The target is the alkylated DNA nucleotide flippase Atl1 from Frigoribacterium sp. CG_9.8, possibly a single domain of it.

Target sequence: MLAVVEAIPPGRVVTYGDVAAAVGSHAARAVGQTLAHYGSELPWWRVIRASGHPAVDHESQALEQFRAESTPLIRSASGVFRVDLPAARWFP

Starting nanobody, numbered sequentially along the chain: QVQLVESGGGLVQAEGSLRLSCLVSGDIDKINERGWYRQAPGKQREFVARISSLGRTYYADSVRGRFTISKDNSKKTLYLQMGSLQPEDTAVYYCRLDSRRSYWGQGTQVTVSS

In silico complex, binder last:
């Protein structure tokens, strides 16, 4: 799991389900828990929810990173952002 | 009070080599990302190379085989060895460090003449 996350290129993203599938697991929630424990030296912002939203409680940190990497984003009229998943999705 | 200071840029002829250094000062915890980016005039900043804490290296396709990223943790320094330089490599090169936020150096100019 950690190696899959480390390999995600800047400007690209995967979902929690994508990570789970890449390691032969169907437990996307376990991916989130593992990243919370071991994510301090991983590009955690590149792993997102299937809705396009970054990790809960880390939206502003994730946005800073997405802008630094030119990750494709979609903004709503309210200013809430999400990742343009079809444009940004990377397949391990 | 984190500062990143690049050095090693300059003017070089095509097929030449340069070595960039990025000295990190200040207290940094738990680094998520270490790498080099570049920005040519009129273009968006683009990824060049990155190195993980375990030493795994990743490169943009345009520089693979020509550039080598490395780090020296004891010296708090990130390096980019650039070989077989071409005019298309002309850009301002930035080092990036991510911890709780993204830190960028001021940039160092690399100019490759034909």

All structures here are computed, and every statement about binding is a prediction drawn from a modeled interface, not a measurement.

The first mutant is R56F, in the binder's CDR2, and predicted binding is much weaker than for the starting design. Arg56 forms a salt bridge with Glu6, on a target helix. Phenylalanine is large but uncharged, so it cannot keep that pairing, and the mutant has no reliable modeled placement on the target.

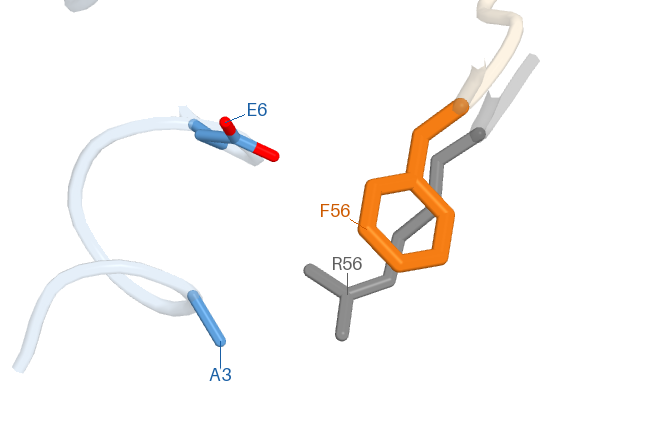
R56F near target Ala3 and Glu6, with the old side chain in gray, the new one in orange and target residues in blue. Throughout, dashed lines are the polar contacts of just the one model drawn; only those that persist from model to model count as bonds in the text.

R56V, at the same position, is also predicted to diminish binding sharply. The model again cannot place the binder with confidence. Since an aromatic ring and a small branched side chain fare alike, the likely cause is the loss of the positive charge beside target Glu6.

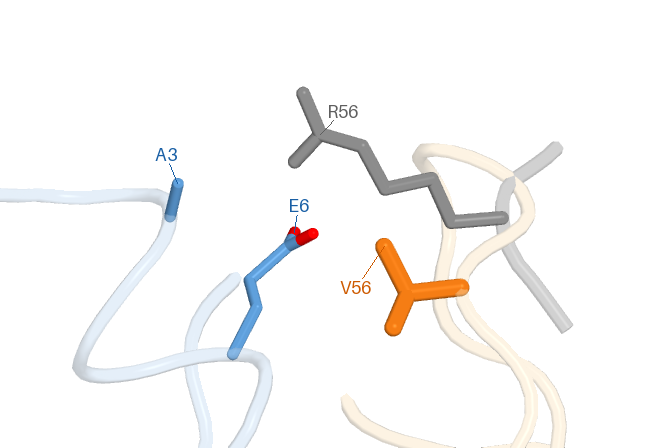
R56V with target Ala3 and Glu6.

K30R/R101P is expected to hurt a great deal. Binder Lys30, in CDR1, rests against target Ser40, while Arg101, in CDR3, only grazes target Glu64 and Gln65. The first replacement keeps its charge, whereas the second removes one and restricts the backbone. No dependable complex emerges, and the two effects cannot be separated.

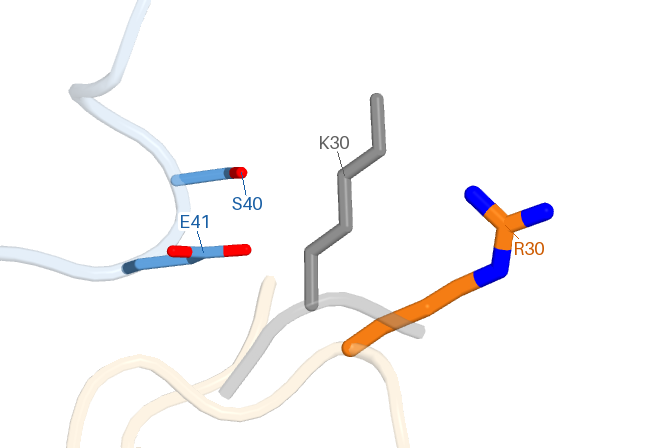
K30R with target Ser40 and Glu41.

With E33Y/Y58V, predicted binding is far weaker. Glu33 in CDR1 forms a salt bridge with target Arg46, although it also lies near the like charge of target Glu69. Tyr58 in CDR2 hydrogen-bonds to target Glu6 and lies against Glu6 and Ala7. The replacements remove both the charge and the ring, and either loss could explain why the docking becomes uncertain.

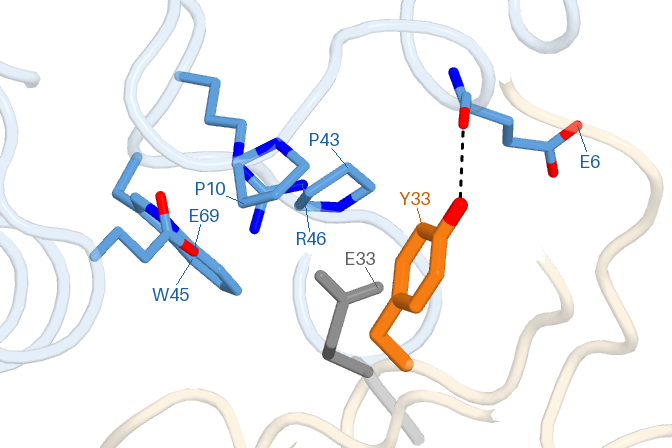
E33Y among target Glu6, Pro10, Pro43, Trp45, Arg46 and Glu69.

R56E/S102T is predicted to diminish binding greatly. Ser102, in CDR3, skims target Glu64, Gln65 and Ala68, and threonine adds only a methyl group. Glu56 would put a negative charge where arginine pairs with target Glu6. The mutant has no trustworthy placement, and the earlier results at position 56 make the charge reversal the likelier cause.

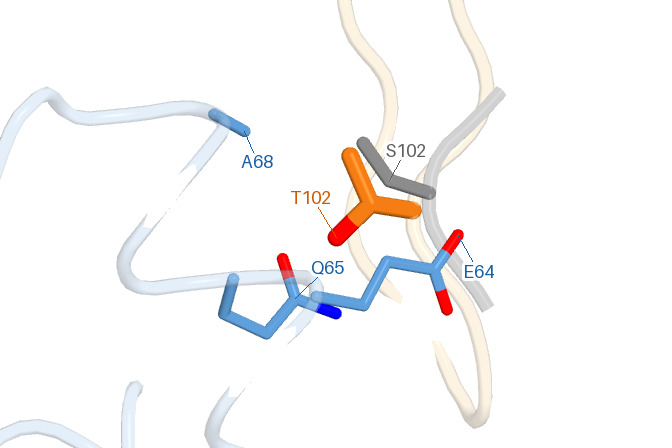
S102T, laid onto the earlier design's pose, with target Glu64, Gln65 and Ala68.

Next comes I31D/R100H, which is expected to hurt badly. Ile31 in CDR1 brushes target Ser40 and Glu41, and Arg100 in CDR3 brushes target Gln61. Such light contacts do not explain the loss of a convincing complex. One possibility is that both replacements make the binder less positive against a surface rich in glutamates.

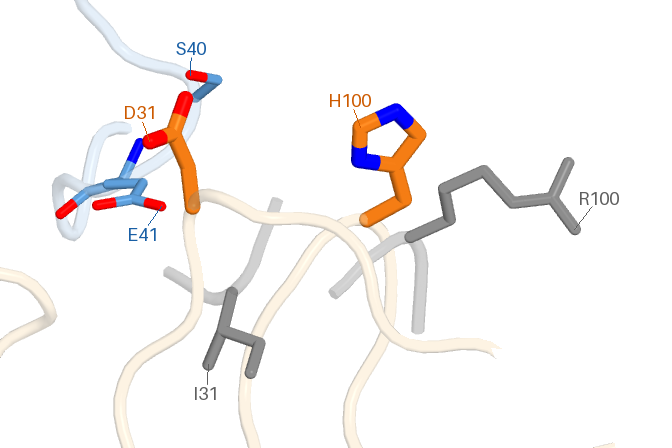
R100H and I31D, laid onto the earlier design's pose, with target Ser40 and Glu41.

For Y58F/D98L, predicted binding is weaker. Phenylalanine keeps the ring of Tyr58 but lacks the hydroxyl that reaches target Glu6. Asp98, in CDR3, sits against target Trp45 and hydrogen-bonds to Gln65, a bond that a leucine side chain cannot make. The placement is uncertain, and neither loss of polarity can be singled out.

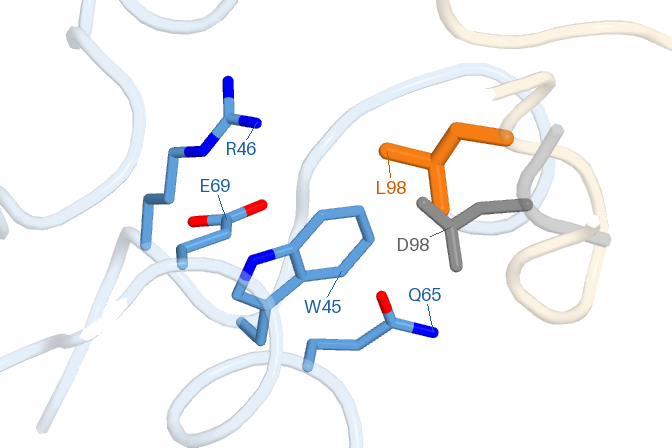
D98L with target Trp45, Arg46, Gln65 and Glu69.

L54R, in CDR2, is predicted to boost binding greatly. Leu54 has no steady contact with the target. Arg54 lies against target Leu2 and forms a salt bridge with Glu6, which suits a long side chain with a charged tip. Binder Ser53 also gains a hydrogen bond to the backbone of target Glu41, while Ser52 and Tyr58 lose theirs to Glu6. The new contacts appear to outweigh those lost, and this mutant becomes the running best.

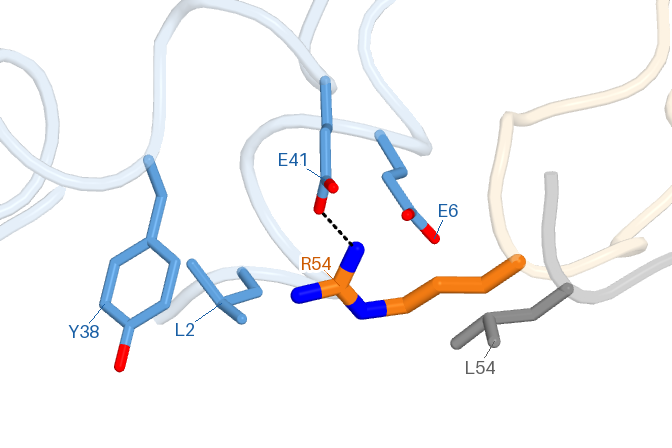
L54R with target Leu2, Glu6, Tyr38 and Glu41.

Adding N32Y to the running best makes predicted binding much weaker. Asn32, in CDR1, hydrogen-bonds to the backbone of target Gly39, Ser40 and Leu42 and nestles against Leu42 and Trp45. Tyrosine touches Ser40, Leu42, Trp44 and Trp45 and hydrogen-bonds to Trp44, but the backbone bonds disappear. So does one from binder framework Arg45 to the backbone of target Ala68. A ring seems a poor substitute for a compact amide that fits the target's main chain.

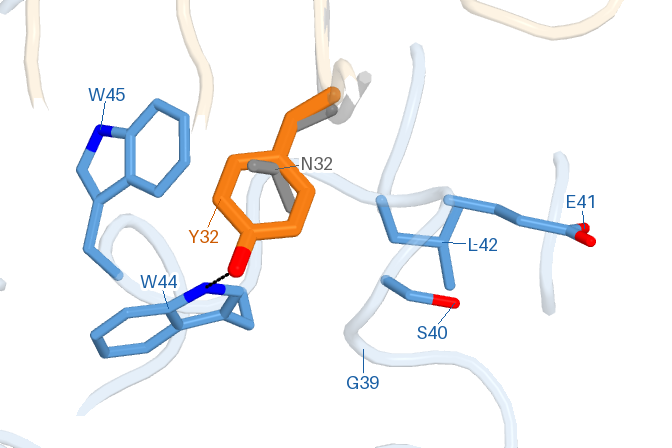
N32Y with target Gly39, Ser40, Glu41, Leu42, Trp44 and Trp45.

R54Y/R101P is expected to hurt severely. In the running best, Arg54 pairs with target Glu6, and Arg101 now forms a salt bridge with target Glu64. Neither tyrosine nor proline can supply the charge, and the binder finds no secure position. Either replacement could be responsible.

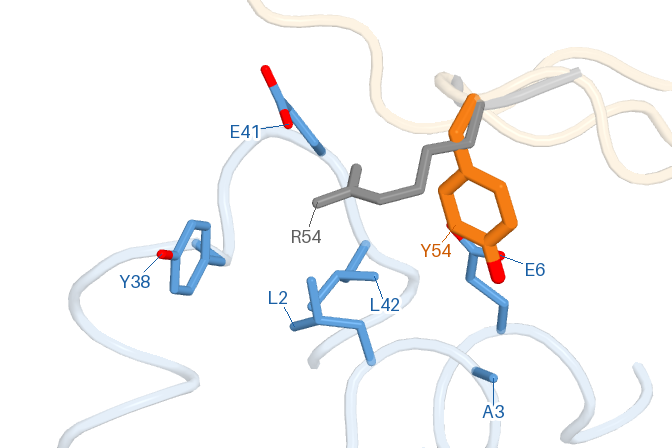
R54Y, laid onto the earlier design's pose, with target Leu2, Ala3, Glu6, Tyr38, Glu41 and Leu42.

Predicted binding is much weaker with R96Y, in CDR3. Arg96 lies against target Glu69, forms a salt bridge with it and hydrogen-bonds to Gln65, despite being close to target Arg46. Tyrosine would relieve that repulsion, yet the model cannot settle on a complex. The favorable polar contacts of arginine are probably worth more than the nearby like charge costs.

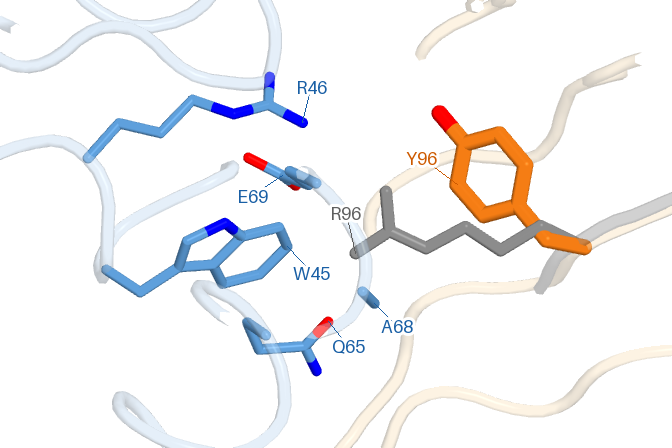
R96Y, laid onto the earlier design's pose, with target Trp45, Arg46, Gln65, Ala68 and Glu69.

N32F/S102A is predicted to diminish binding steeply, and its docking is unreliable. Phenylalanine has no side-chain group to take over the bonds from Asn32 to the target backbone, while alanine trims a serine that only skirts the target helix at Glu64, Gln65 and Ala68. The N32Y result points toward position 32, though this pair cannot establish it.

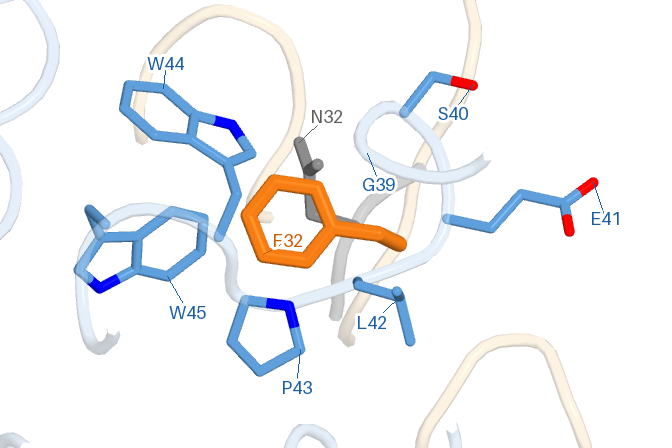
N32F, laid onto the earlier design's pose, with target Gly39 through Trp45.

R54N leaves predicted binding far weaker, with no well-defined complex. Asparagine is polar, but it is too short and too neutral to copy what Arg54 does at target Leu2 and Glu6. Taken with leucine and tyrosine, this suggests that the position needs reach together with a positive charge.

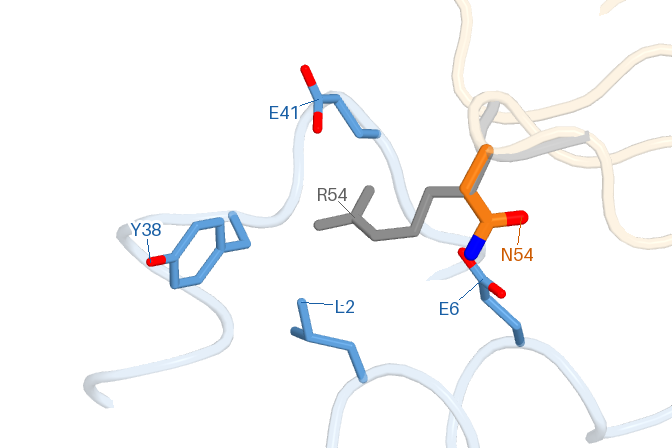
R54N, laid onto the earlier design's pose, with target Leu2, Glu6, Tyr38 and Glu41.

With S52V/S102T, predicted binding is stronger. Val52 in CDR2 rests on target Glu6, as the serine does, and the serine's hydrogen bond there is already gone. Thr102 turns a glancing contact into a close fit against target Glu64 and Ala68, hydrogen-bonding to Gln65 and, through its backbone, to Glu64. Binder Lys30 gains contact with target Glu41, while Ser53 loses its bond to that residue's backbone.

The larger contact change is at position 102, but the gain belongs to the pair. It also supports the inference that R56E was the trouble in R56E/S102T. Both replacements join Arg54 in the running best.

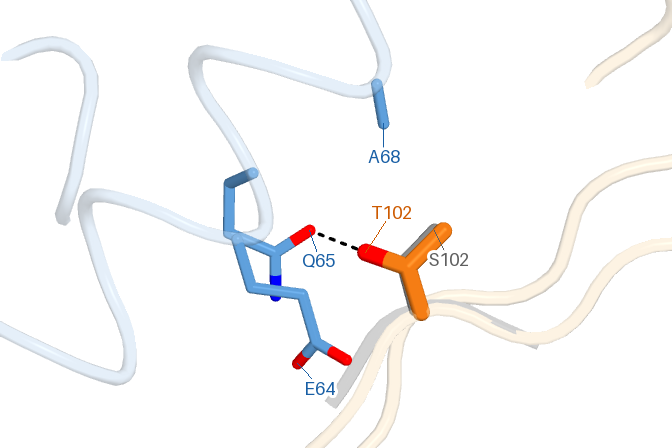
S102T with target Glu64, Gln65 and Ala68.

N32Y/R34M is expected to hurt markedly. Tyrosine again displaces the amide that bonds to the backbone of target Gly39, Ser40 and Leu42. Arg34, also in CDR1, has no lasting target contact, and methionine there does not rescue the mutant, whose placement is uncertain. N32Y, already unfavorable alone, may be enough to explain this.

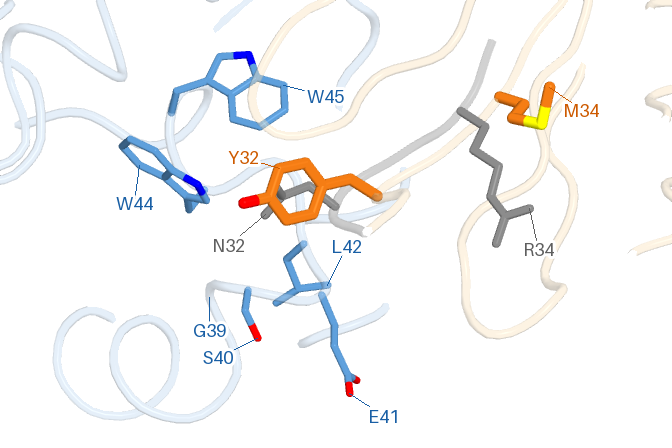
N32Y from the N32Y/R34M mutant, with target Gly39, Ser40, Glu41, Leu42, Trp44 and Trp45.

Y58S/R100A is predicted to diminish binding considerably. Where the Tyr58 ring covers target Glu6 and Ala7, serine hardly reaches Ala7. Ala100 gives up the arginine's faint contacts with target Gln61 and Glu64. Elsewhere, binder Arg56 settles against Glu6 and Ala7 and Tyr37 against Glu69, while Ser53 loses its fit against Glu41 and Thr102 against Ala68. The missing ring is a plausible cause of this rearrangement, although the lost charge may contribute.

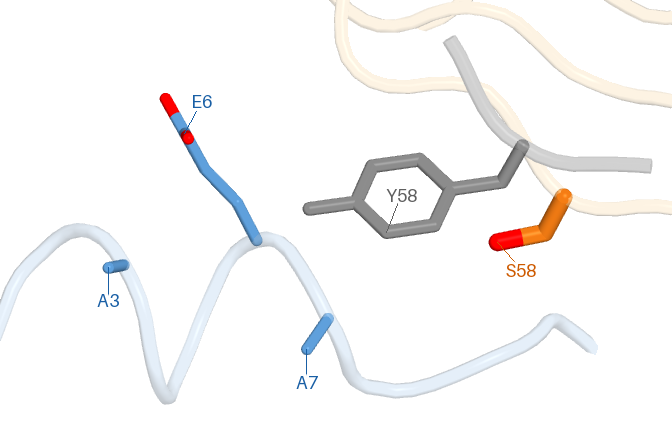
Y58S with target Ala3, Glu6 and Ala7.

S53A/T102P is expected to help. Ala53 in CDR2 keeps the contact with target Glu41, where the serine no longer makes a hydrogen bond. Pro102 gives up the threonine's hydrogen bonds but lies against target Glu64, Gln65 and Ala68. Shape may matter more than polarity here, and proline may also steady CDR3, though neither replacement is tested alone. This mutant becomes the running best.

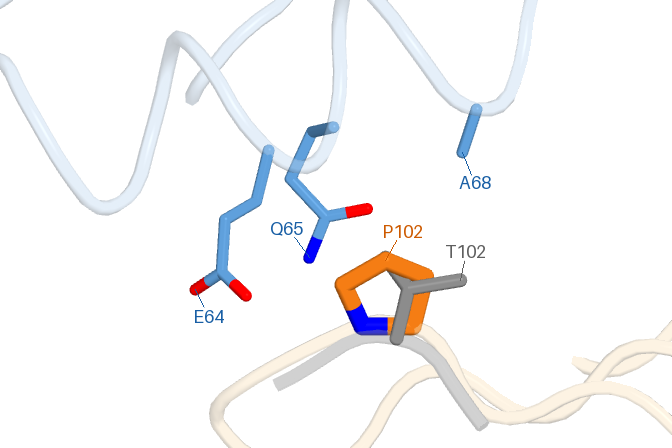
T102P with target Glu64, Gln65 and Ala68.

D98S leaves predicted binding about the same. Asp98 by now only rests against target Trp45, and serine does likewise. Binder Ser99 gains a backbone hydrogen bond to target Gln65, but Lys30 loses contact with Glu41 and Glu33 comes near the like charge of Glu69. These shifts may cancel, and the running best keeps Asp98.

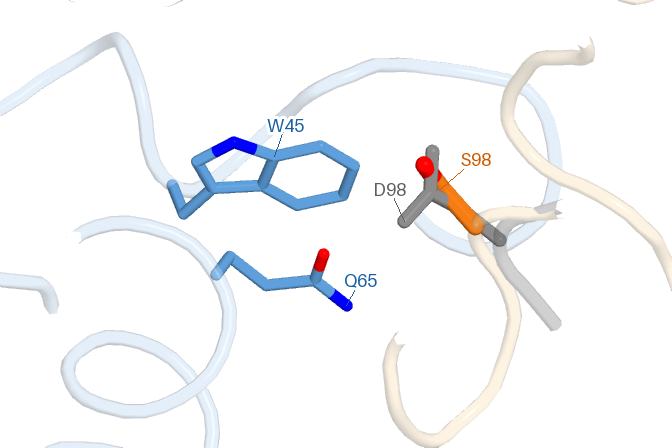
D98S with target Trp45 and Gln65.

The best design overall carries S52V/S53A/L54R/S102P. Its interface is modeled with confidence, and its predicted binding is much stronger than that of the starting design.

Final sequence: QVQLVESGGGLVQAEGSLRLSCLVSGDIDKINERGWYRQAPGKQREFVARIVARGRTYYADSVRGRFTISKDNSKKTLYLQMGSLQPEDTAVYYCRLDSRRPYWGQGTQVTVSS

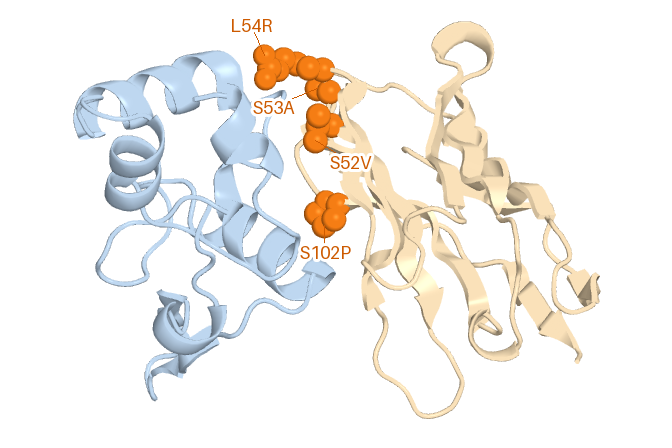
The final complex, with the target in pale blue, the binder in pale orange and side chains that differ from the start as orange spheres.

For this target, the predictions favor long, positive side chains facing its helical glutamates. Binder Arg54 pairs with Glu6 and gives the clearest gain from a single replacement, while Arg96 pairs with Glu69 and Arg101 with Glu64. Arg56 also resists replacement in the starting design, although its salt bridge is absent from the final model.

At the target loop from Ser40 to Leu42, the predictions favor the small amide of Asn32, bonded to the main chain. They also support keeping Tyr58 over Glu6 and Ala7, and Glu33 opposite Arg46, though these are changed only in pairs. Binder Arg50 bonds to the backbone of target Glu6, Ala7 and Ile8, and framework Phe47 and Trp104 cover target Pro10 and Ala68, but none of the three is varied.

Compact, nonpolar side chains suit binder positions 52, 53 and 102 in the combinations tried, and position 98 accepts aspartate or serine beside target Trp45. The predictions disfavor removing or reversing the positive charges, placing an aromatic ring at position 32, and, less certainly, shrinking the ring at position 58.